The target was an acyl-CoA thioesterase from an Actinomycetota bacterium.

Target sequence: MYVARVALRWSDMDALGHINNSEYLRYLEQARIEFLADAAAAGVRREAGLLVARHEVDYRKPMPYRREPVEIATWVDKIGTTSFTFGHEVIADEVVHARARTVIVCIDEQSRPTPVPTSLRKHLEGFTR

Starting nanobody, numbered sequentially rather than by an antibody scheme: QVQLQESGGGLVQAGGSLRLSCAASGRTSGIIGMAWFRQTPGKEREFVAAIYFLNGLLLYADSVKGRLTISRGNAKNTVSLQMNVLKPDDTAVYYCAALSYERGVNKVYWGQGTQVTVSS

Predicted complex (target, then binder):
């Protein structure tokens, strides 16, 4: 399981006094950026484009603003031929505030689906749950 | 579409007090909170305090806790910053900010700032 820590902003609040639900996608994106940066540092080559095809988000408990970063747990739910799926949990103070799945499609230079590159596939297999 | 006007800046001796005010005008119906930031030359803008109007939540930076107090002003969409026991380190341009929720999007509006100078 991969864990990223993402800072909140005072401007992330909604009119109800909780973190705006749309901001959760920004936290997930930051976690994916960090995951892929660490993959590159571990030797995974950038052989394909990555395109987000789908997000599924369950908002479990409203999250008030807090000064401490939230934790984004990330794992690999499945690896297909041309796509893979991240699982995520957004965690603060041991409370799961949201659960999500993100489908990523590997694409070539013409934006067509292409097989998950071997080095990326091998790396992703280390984070399956 | 939202204009912010700060007032109340100036010179004050260390240990003194000053009260800043900020009023929002224009299309203010989406405003859900207001905040103060400050900036010294060569540094990034620093959060000072915020108030959220619906739930009354108050936030303060650690560096100002207990000395600076944000509160709602008497008029709608106004805030004040009461600044007590001022230190030379509090010298900065103080900016008002408003958080607006408009058509599903959060947007931040900024004032032009007011100078606070604390002499030793």
């Amino acid at each position: 399981m991969y864990v990223a820590r993402v800072a909140l902003r005072w401007s992330d609040m909604d009119a109800l006094g909780h973190i705006n639900n749309s901001e959760y996608l920004r936290y997930l994106e930051q976690a994916r950026i960090e995951f892929l940066a660490d993959a590159a540092a571990a030797g995974v080559r950038r052989e394909a484009g990555l395109l987000v095809a789908r997000h599924e988000v369950d908002y479990r408990k409203p999250m008030p603003y807090r000064r401490e970063p939230v934790e984004i747990a990330t794992w690999v739910d499945k690896i297909g031929t041309t796509s893979f799926t991240f699982g995520h949990e957004v965690i603060a103070d041991e409370v799961v505030h949201a659960r999500a799945r993100t489908v990523i499609v590997c694409i070539d230079e013409q934006s067509r689906p292409t097989p998950v590159p071997t080095s990326l596939r091998k790396h992703l297999e280390g984070f399956t749950r | 579409q939202v204009q912010l006007q700060e007032s109340g800046g100036g010179l004050v001796q260390a240990g003194g007090s000053l009260r800043l005010s900020c009023a929002a005008s224009g299309r203010t119906s989406g405003i859900i909170g207001m905040a103060w930031f400050r900036q010294t030359p060569g540094k990034e803008r620093e959060f000072v305090a915020a108030i959220y109007f619906l739930n009354g939540l108050l936030l303060y930076a650690d560096s100002v806790k207990g000395r600076l107090t944000i509160s709602r002003g008497n008029a709608k969409n106004t805030v004040s910053l009461q600044m007590n026991v001022l230190k030379p380190d509090d010298t900065a341009v103080y900016y008002c900010a408003a958080l607006s929720y408009e058509r599903g999007v959060n947007k931040v509006y900024w004032g032009q700032g007011t100078q606070v100078t604390v002499s030793s």

All structures here were modeled, so every effect on binding is a prediction drawn from them, not a measurement.

## Step 1: A50Y

The first swap put tyrosine in place of the nanobody's A50, a CDR2 residue that only grazed target W10. The predicted effect was negative. The variant could not be placed reliably on the target, so there were no new contacts to inspect; the large ring may have lacked room beside the target tryptophan.

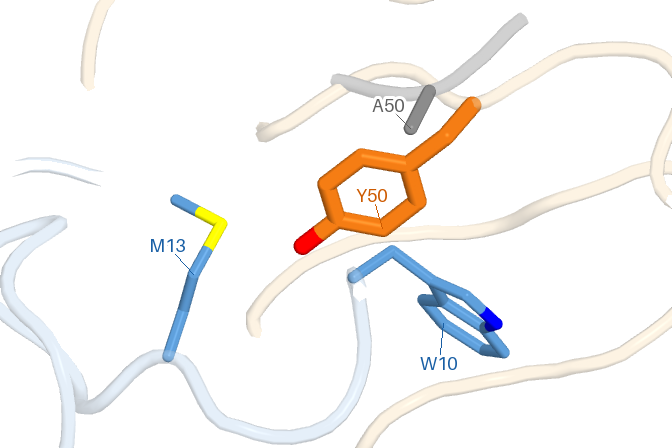
A50Y near target W10 and M13, with the old side chain in gray, the new one in orange and target residues in blue. Throughout, dashed lines are the polar contacts of just the one model drawn; the text goes by what most predictions agree on, which may be fewer bonds.

## Step 2: Y52I/L99V

Two residues of the starting nanobody changed together. Y52 in CDR2 had hydrogen-bonded to the backbone of target W10 and rested against M13, while L99 in CDR3 had touched target W10 and S11.

The calculation disfavored the pair and gave no dependable binding geometry. Isoleucine lacks the tyrosine hydroxyl and valine has less reach than leucine, so either swap, or both, could have been responsible.

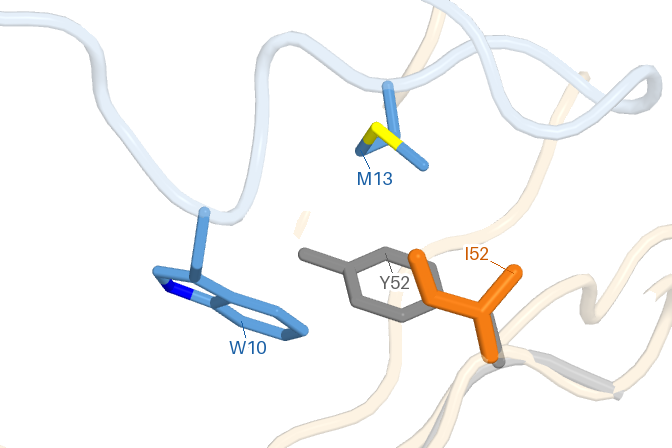
Y52I, superimposed on the earlier design's pose, with target W10 and M13.

## Step 3: A35P

Proline replaced A35 of CDR1, whose methyl group lay against target W10. This swap was expected to reduce affinity, and the starting sequence remained the working design. No clear bound arrangement emerged. Proline removes a backbone NH and restricts the chain, which could have distorted the strand beneath the target's indole ring.

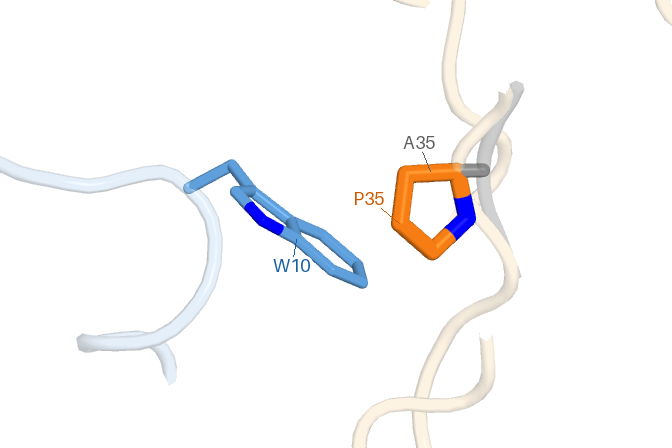
A35P, overlaid on the earlier design's pose, beside target W10.

## Step 4: Y52W

The nanobody's Y52, with its hydrogen bond to the target W10 backbone and its contact with M13, was exchanged for tryptophan. The swap was predicted to boost binding, and it entered the working design.

W52 spread across target W10, M13, A15 and G17 and formed a hydrogen bond with the backbone of D14. Nearby, binder N55 met target L16 and binder L57 met target G17, although the salt bridge from binder D62 to target R67 disappeared. An indole offers a broad face and an NH donor, a combination that probably suited this loop of nonpolar side chains and accessible backbone.

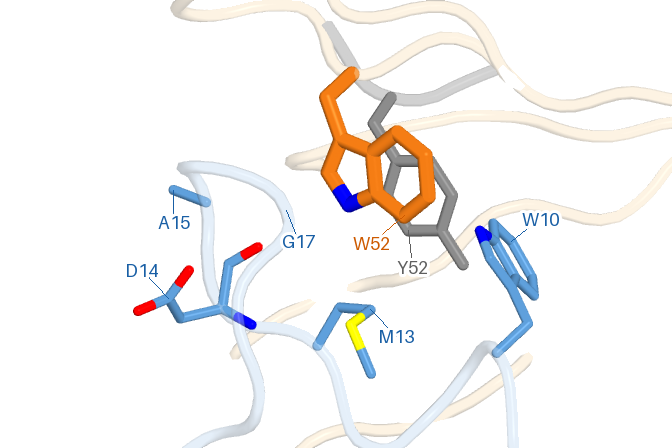
Y52W among target W10, M13, D14, A15 and G17.

## Step 5: A35M

In the new working design, A35 still touched target W10, and it was lengthened to methionine. The result was computed to be strongly unfavorable, with no trustworthy model of the complex. Methionine often pairs well with aromatic rings, so the likelier problem was a shortage of space.

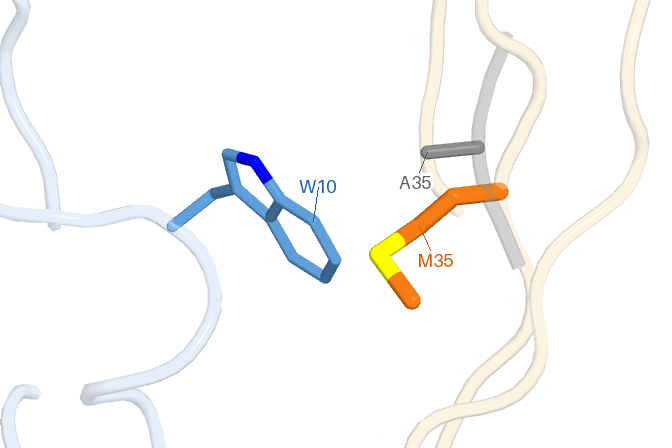
A35M next to target W10.

## Step 6: Y101F

This swap removed the hydroxyl from Y101, a CDR3 residue with no lasting target contact. Predicted binding was essentially unchanged, and the tyrosine was kept. F101 also failed to engage the target consistently, which suggested that the hydroxyl mattered little. Elsewhere, binder D62 came near the similarly charged target E68.

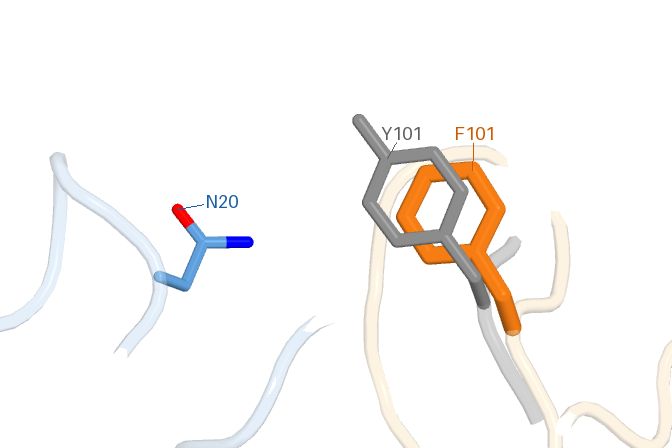
Y101F shown with target N20.

## Step 7: A35I

Isoleucine was next tried in place of the binder's A35, against target W10. A large loss of affinity was predicted, and the variant found no convincing placement. Branching at the beta carbon puts bulk close to the backbone, where it would probably have crowded the target ring.

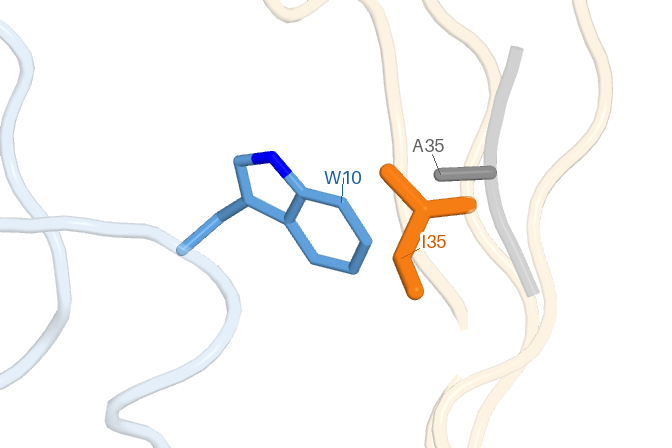
A35I alongside target W10.

## Step 8: G33L

G33 in CDR1, which made only glancing contact with target W10, became leucine. The calculation was indifferent to the swap, so glycine stayed.

L33 did lie against target W10, as did binder W110. However, binder A35 and W52 lost their contacts with that tryptophan, and binder N55 lost target L16. The leucine appeared to redistribute the packing without a net gain.

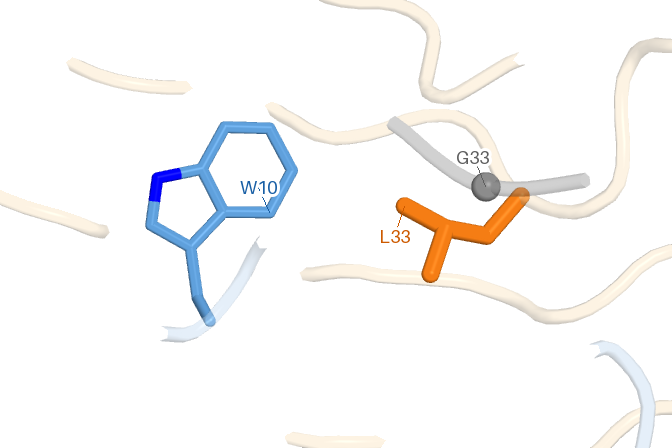
G33L and target W10.

## Step 9: L57R

Arginine replaced L57, the CDR2 residue covering target G17. This was predicted to diminish binding sharply, and the bound geometry was left uncertain. Glycine offers no side chain to pair with a charge, so a guanidinium group there may have shed water without compensation while also costing the leucine's contact.

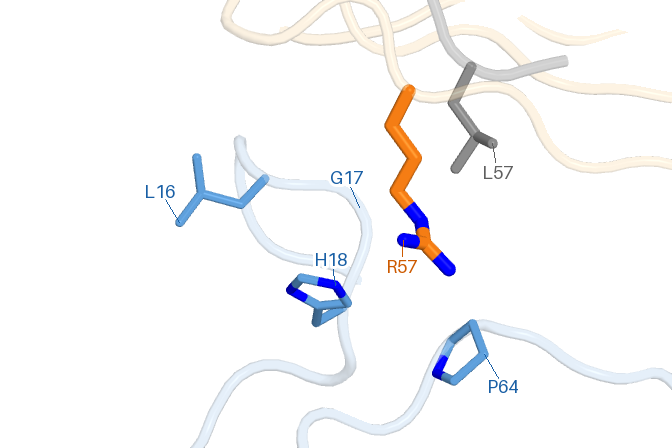
L57R with target L16, G17, H18 and P64.

## Step 10: A35F

The binder's A35, in contact with target W10, was given a phenyl ring. The predicted effect was negative, and no reliable complex showed whether the two rings could stack. Together with methionine and isoleucine, the result suggested that alanine served by leaving room, although the penalty did not simply follow side-chain size.

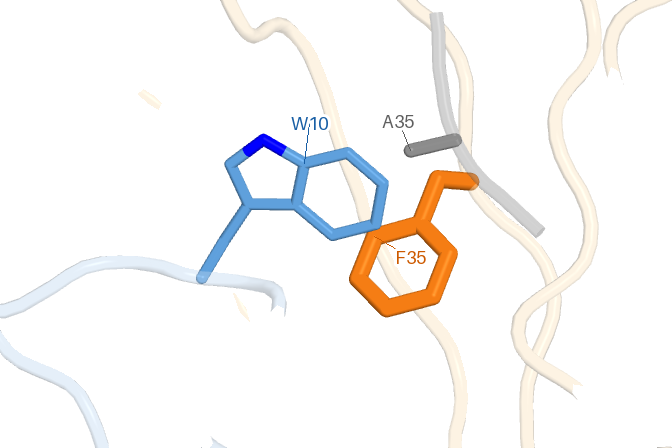
A35F beside target W10.

## Step 11: V108R

V108 in CDR3, which leaned on target W10 and S11, was swapped for arginine. The calculation strongly disfavored this variant and could not settle how it would sit on the target. A long, charged side chain was plausibly hard to accommodate at the edge of the nonpolar cluster around target W10.

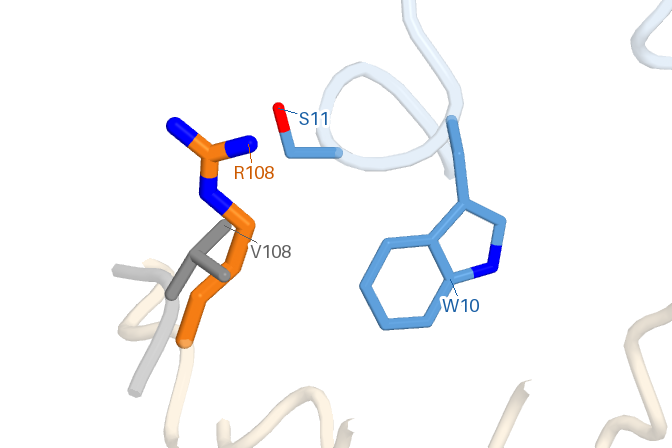
V108R near target W10 and S11.

## Step 12: W52M

Methionine took the place of binder W52, which had touched target W10, M13, A15 and G17 and hydrogen-bonded to the D14 backbone. Expected affinity stayed about level, and the working design retained tryptophan.

M52 kept only the contact with target A15, while binder L59 picked up target M13. The contacts did not fully explain this tolerance, but it cautioned against treating the indole's hydrogen bond as essential.

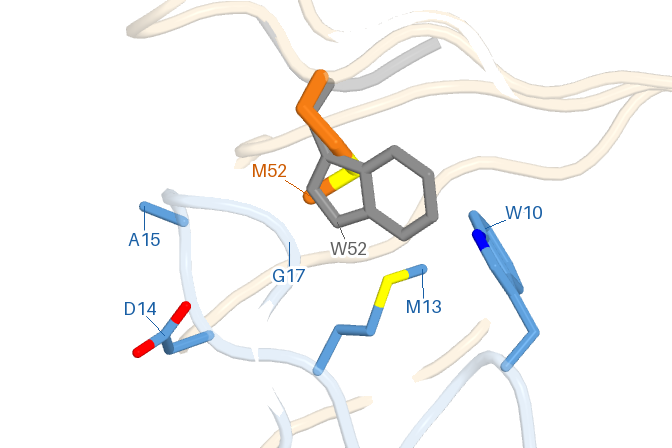
W52M amid target W10, M13, D14, A15 and G17.

## Step 13: L59V

L59 in CDR2, which sat against target Y65, was shortened to valine. The swap was computed to be favorable and joined Y52W in the working design.

V59 only brushed target P64 and Y65, and binder I32 lost its contact with target D14. These sparser contacts did not account for the improvement, though a smaller residue may have let the neighboring surfaces settle more easily.

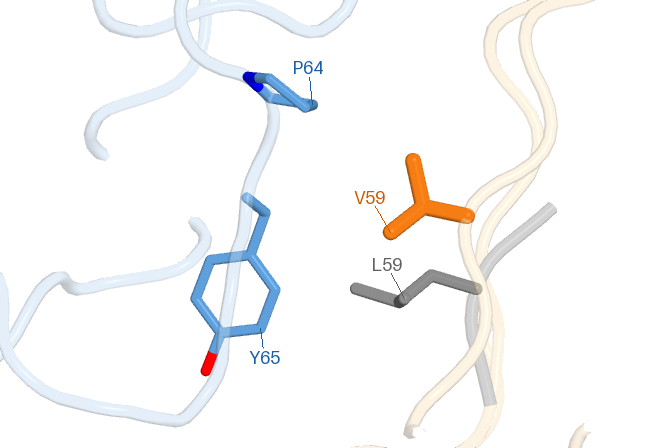
L59V with target P64 and Y65.

## Step 14: G33S/V108Q

Polar side chains were introduced at two binder positions: G33, which had scarcely reached target W10, and V108, which had contacted target W10 and S11. Together they were expected to enhance affinity, and both were carried forward.

S33 lay against target W10 and hydrogen-bonded to it, while Q108 touched only target S11. Binder I32 regained target D14, binder F47 met target R67, and binder W52 extended to target Y65. Serine may have supplied a polar partner with little added bulk, and neutral glutamine may have fitted where arginine had not. Neither swap was tested alone, so the credit belonged to the pair.

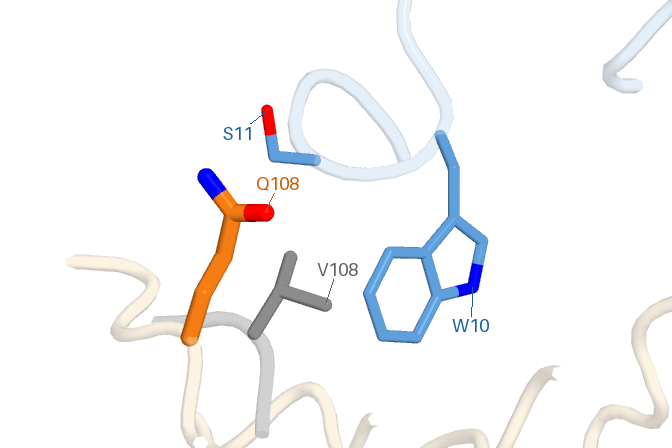
V108Q beside target W10 and S11.

## Step 15: S33I

The binder's new S33, which both touched and hydrogen-bonded to target W10, was replaced by isoleucine. The predicted effect was strongly negative, and no credible bound structure resulted. Loss of the hydroxyl and addition of a beta branch could both have contributed. Size alone seemed an incomplete explanation, since leucine had been tolerated here in an earlier working design.

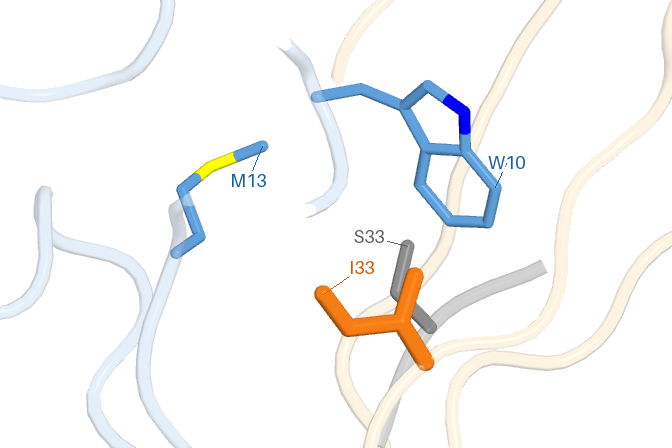
S33I near target W10 and M13.

## The resulting design and the target's preferences

The best design was that of step 14, carrying G33S/Y52W/L59V/V108Q. The calculation favored it over the start by a wide margin, and its interface was modeled with moderate confidence.

Final sequence: QVQLQESGGGLVQAGGSLRLSCAASGRTSGIISMAWFRQTPGKEREFVAAIWFLNGLLVYADSVKGRLTISRGNAKNTVSLQMNVLKPDDTAVYYCAALSYERGVNKQYWGQGTQVTVSS

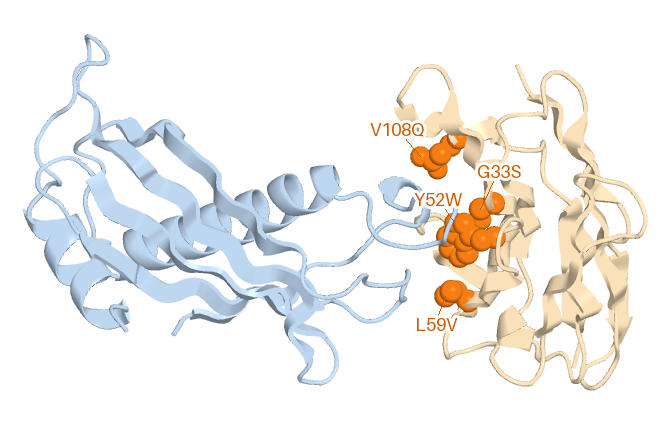
The whole final complex, with the target in pale blue, the binder in pale orange and the side chains that differ from the start as orange spheres.

Above all, the predictions favored a binder that surrounded target W10 without crowding it. Binder S33, A35, F37, W52, A97 and L99 formed that enclosure. Alanine was preferred at position 35, and a small hydrogen-bonding serine at 33 was favored in combination with neutral glutamine at 108. Beside them, binder N106 hydrogen-bonded to the backbone of target S11 and M13.

The target loop from M13 to G17 was covered by binder I32, W52, L54, N55 and L57. Here the calculations favored tryptophan at 52, with methionine about as good, and leucine over arginine at 57. Opposite target Y65, they preferred compact valine to leucine at 59.

The swaps to avoid, on these predictions, were proline or bulky residues at 35, tyrosine at 50, isoleucine at 33, arginine at 57 or 108, and the Y52I/L99V pair.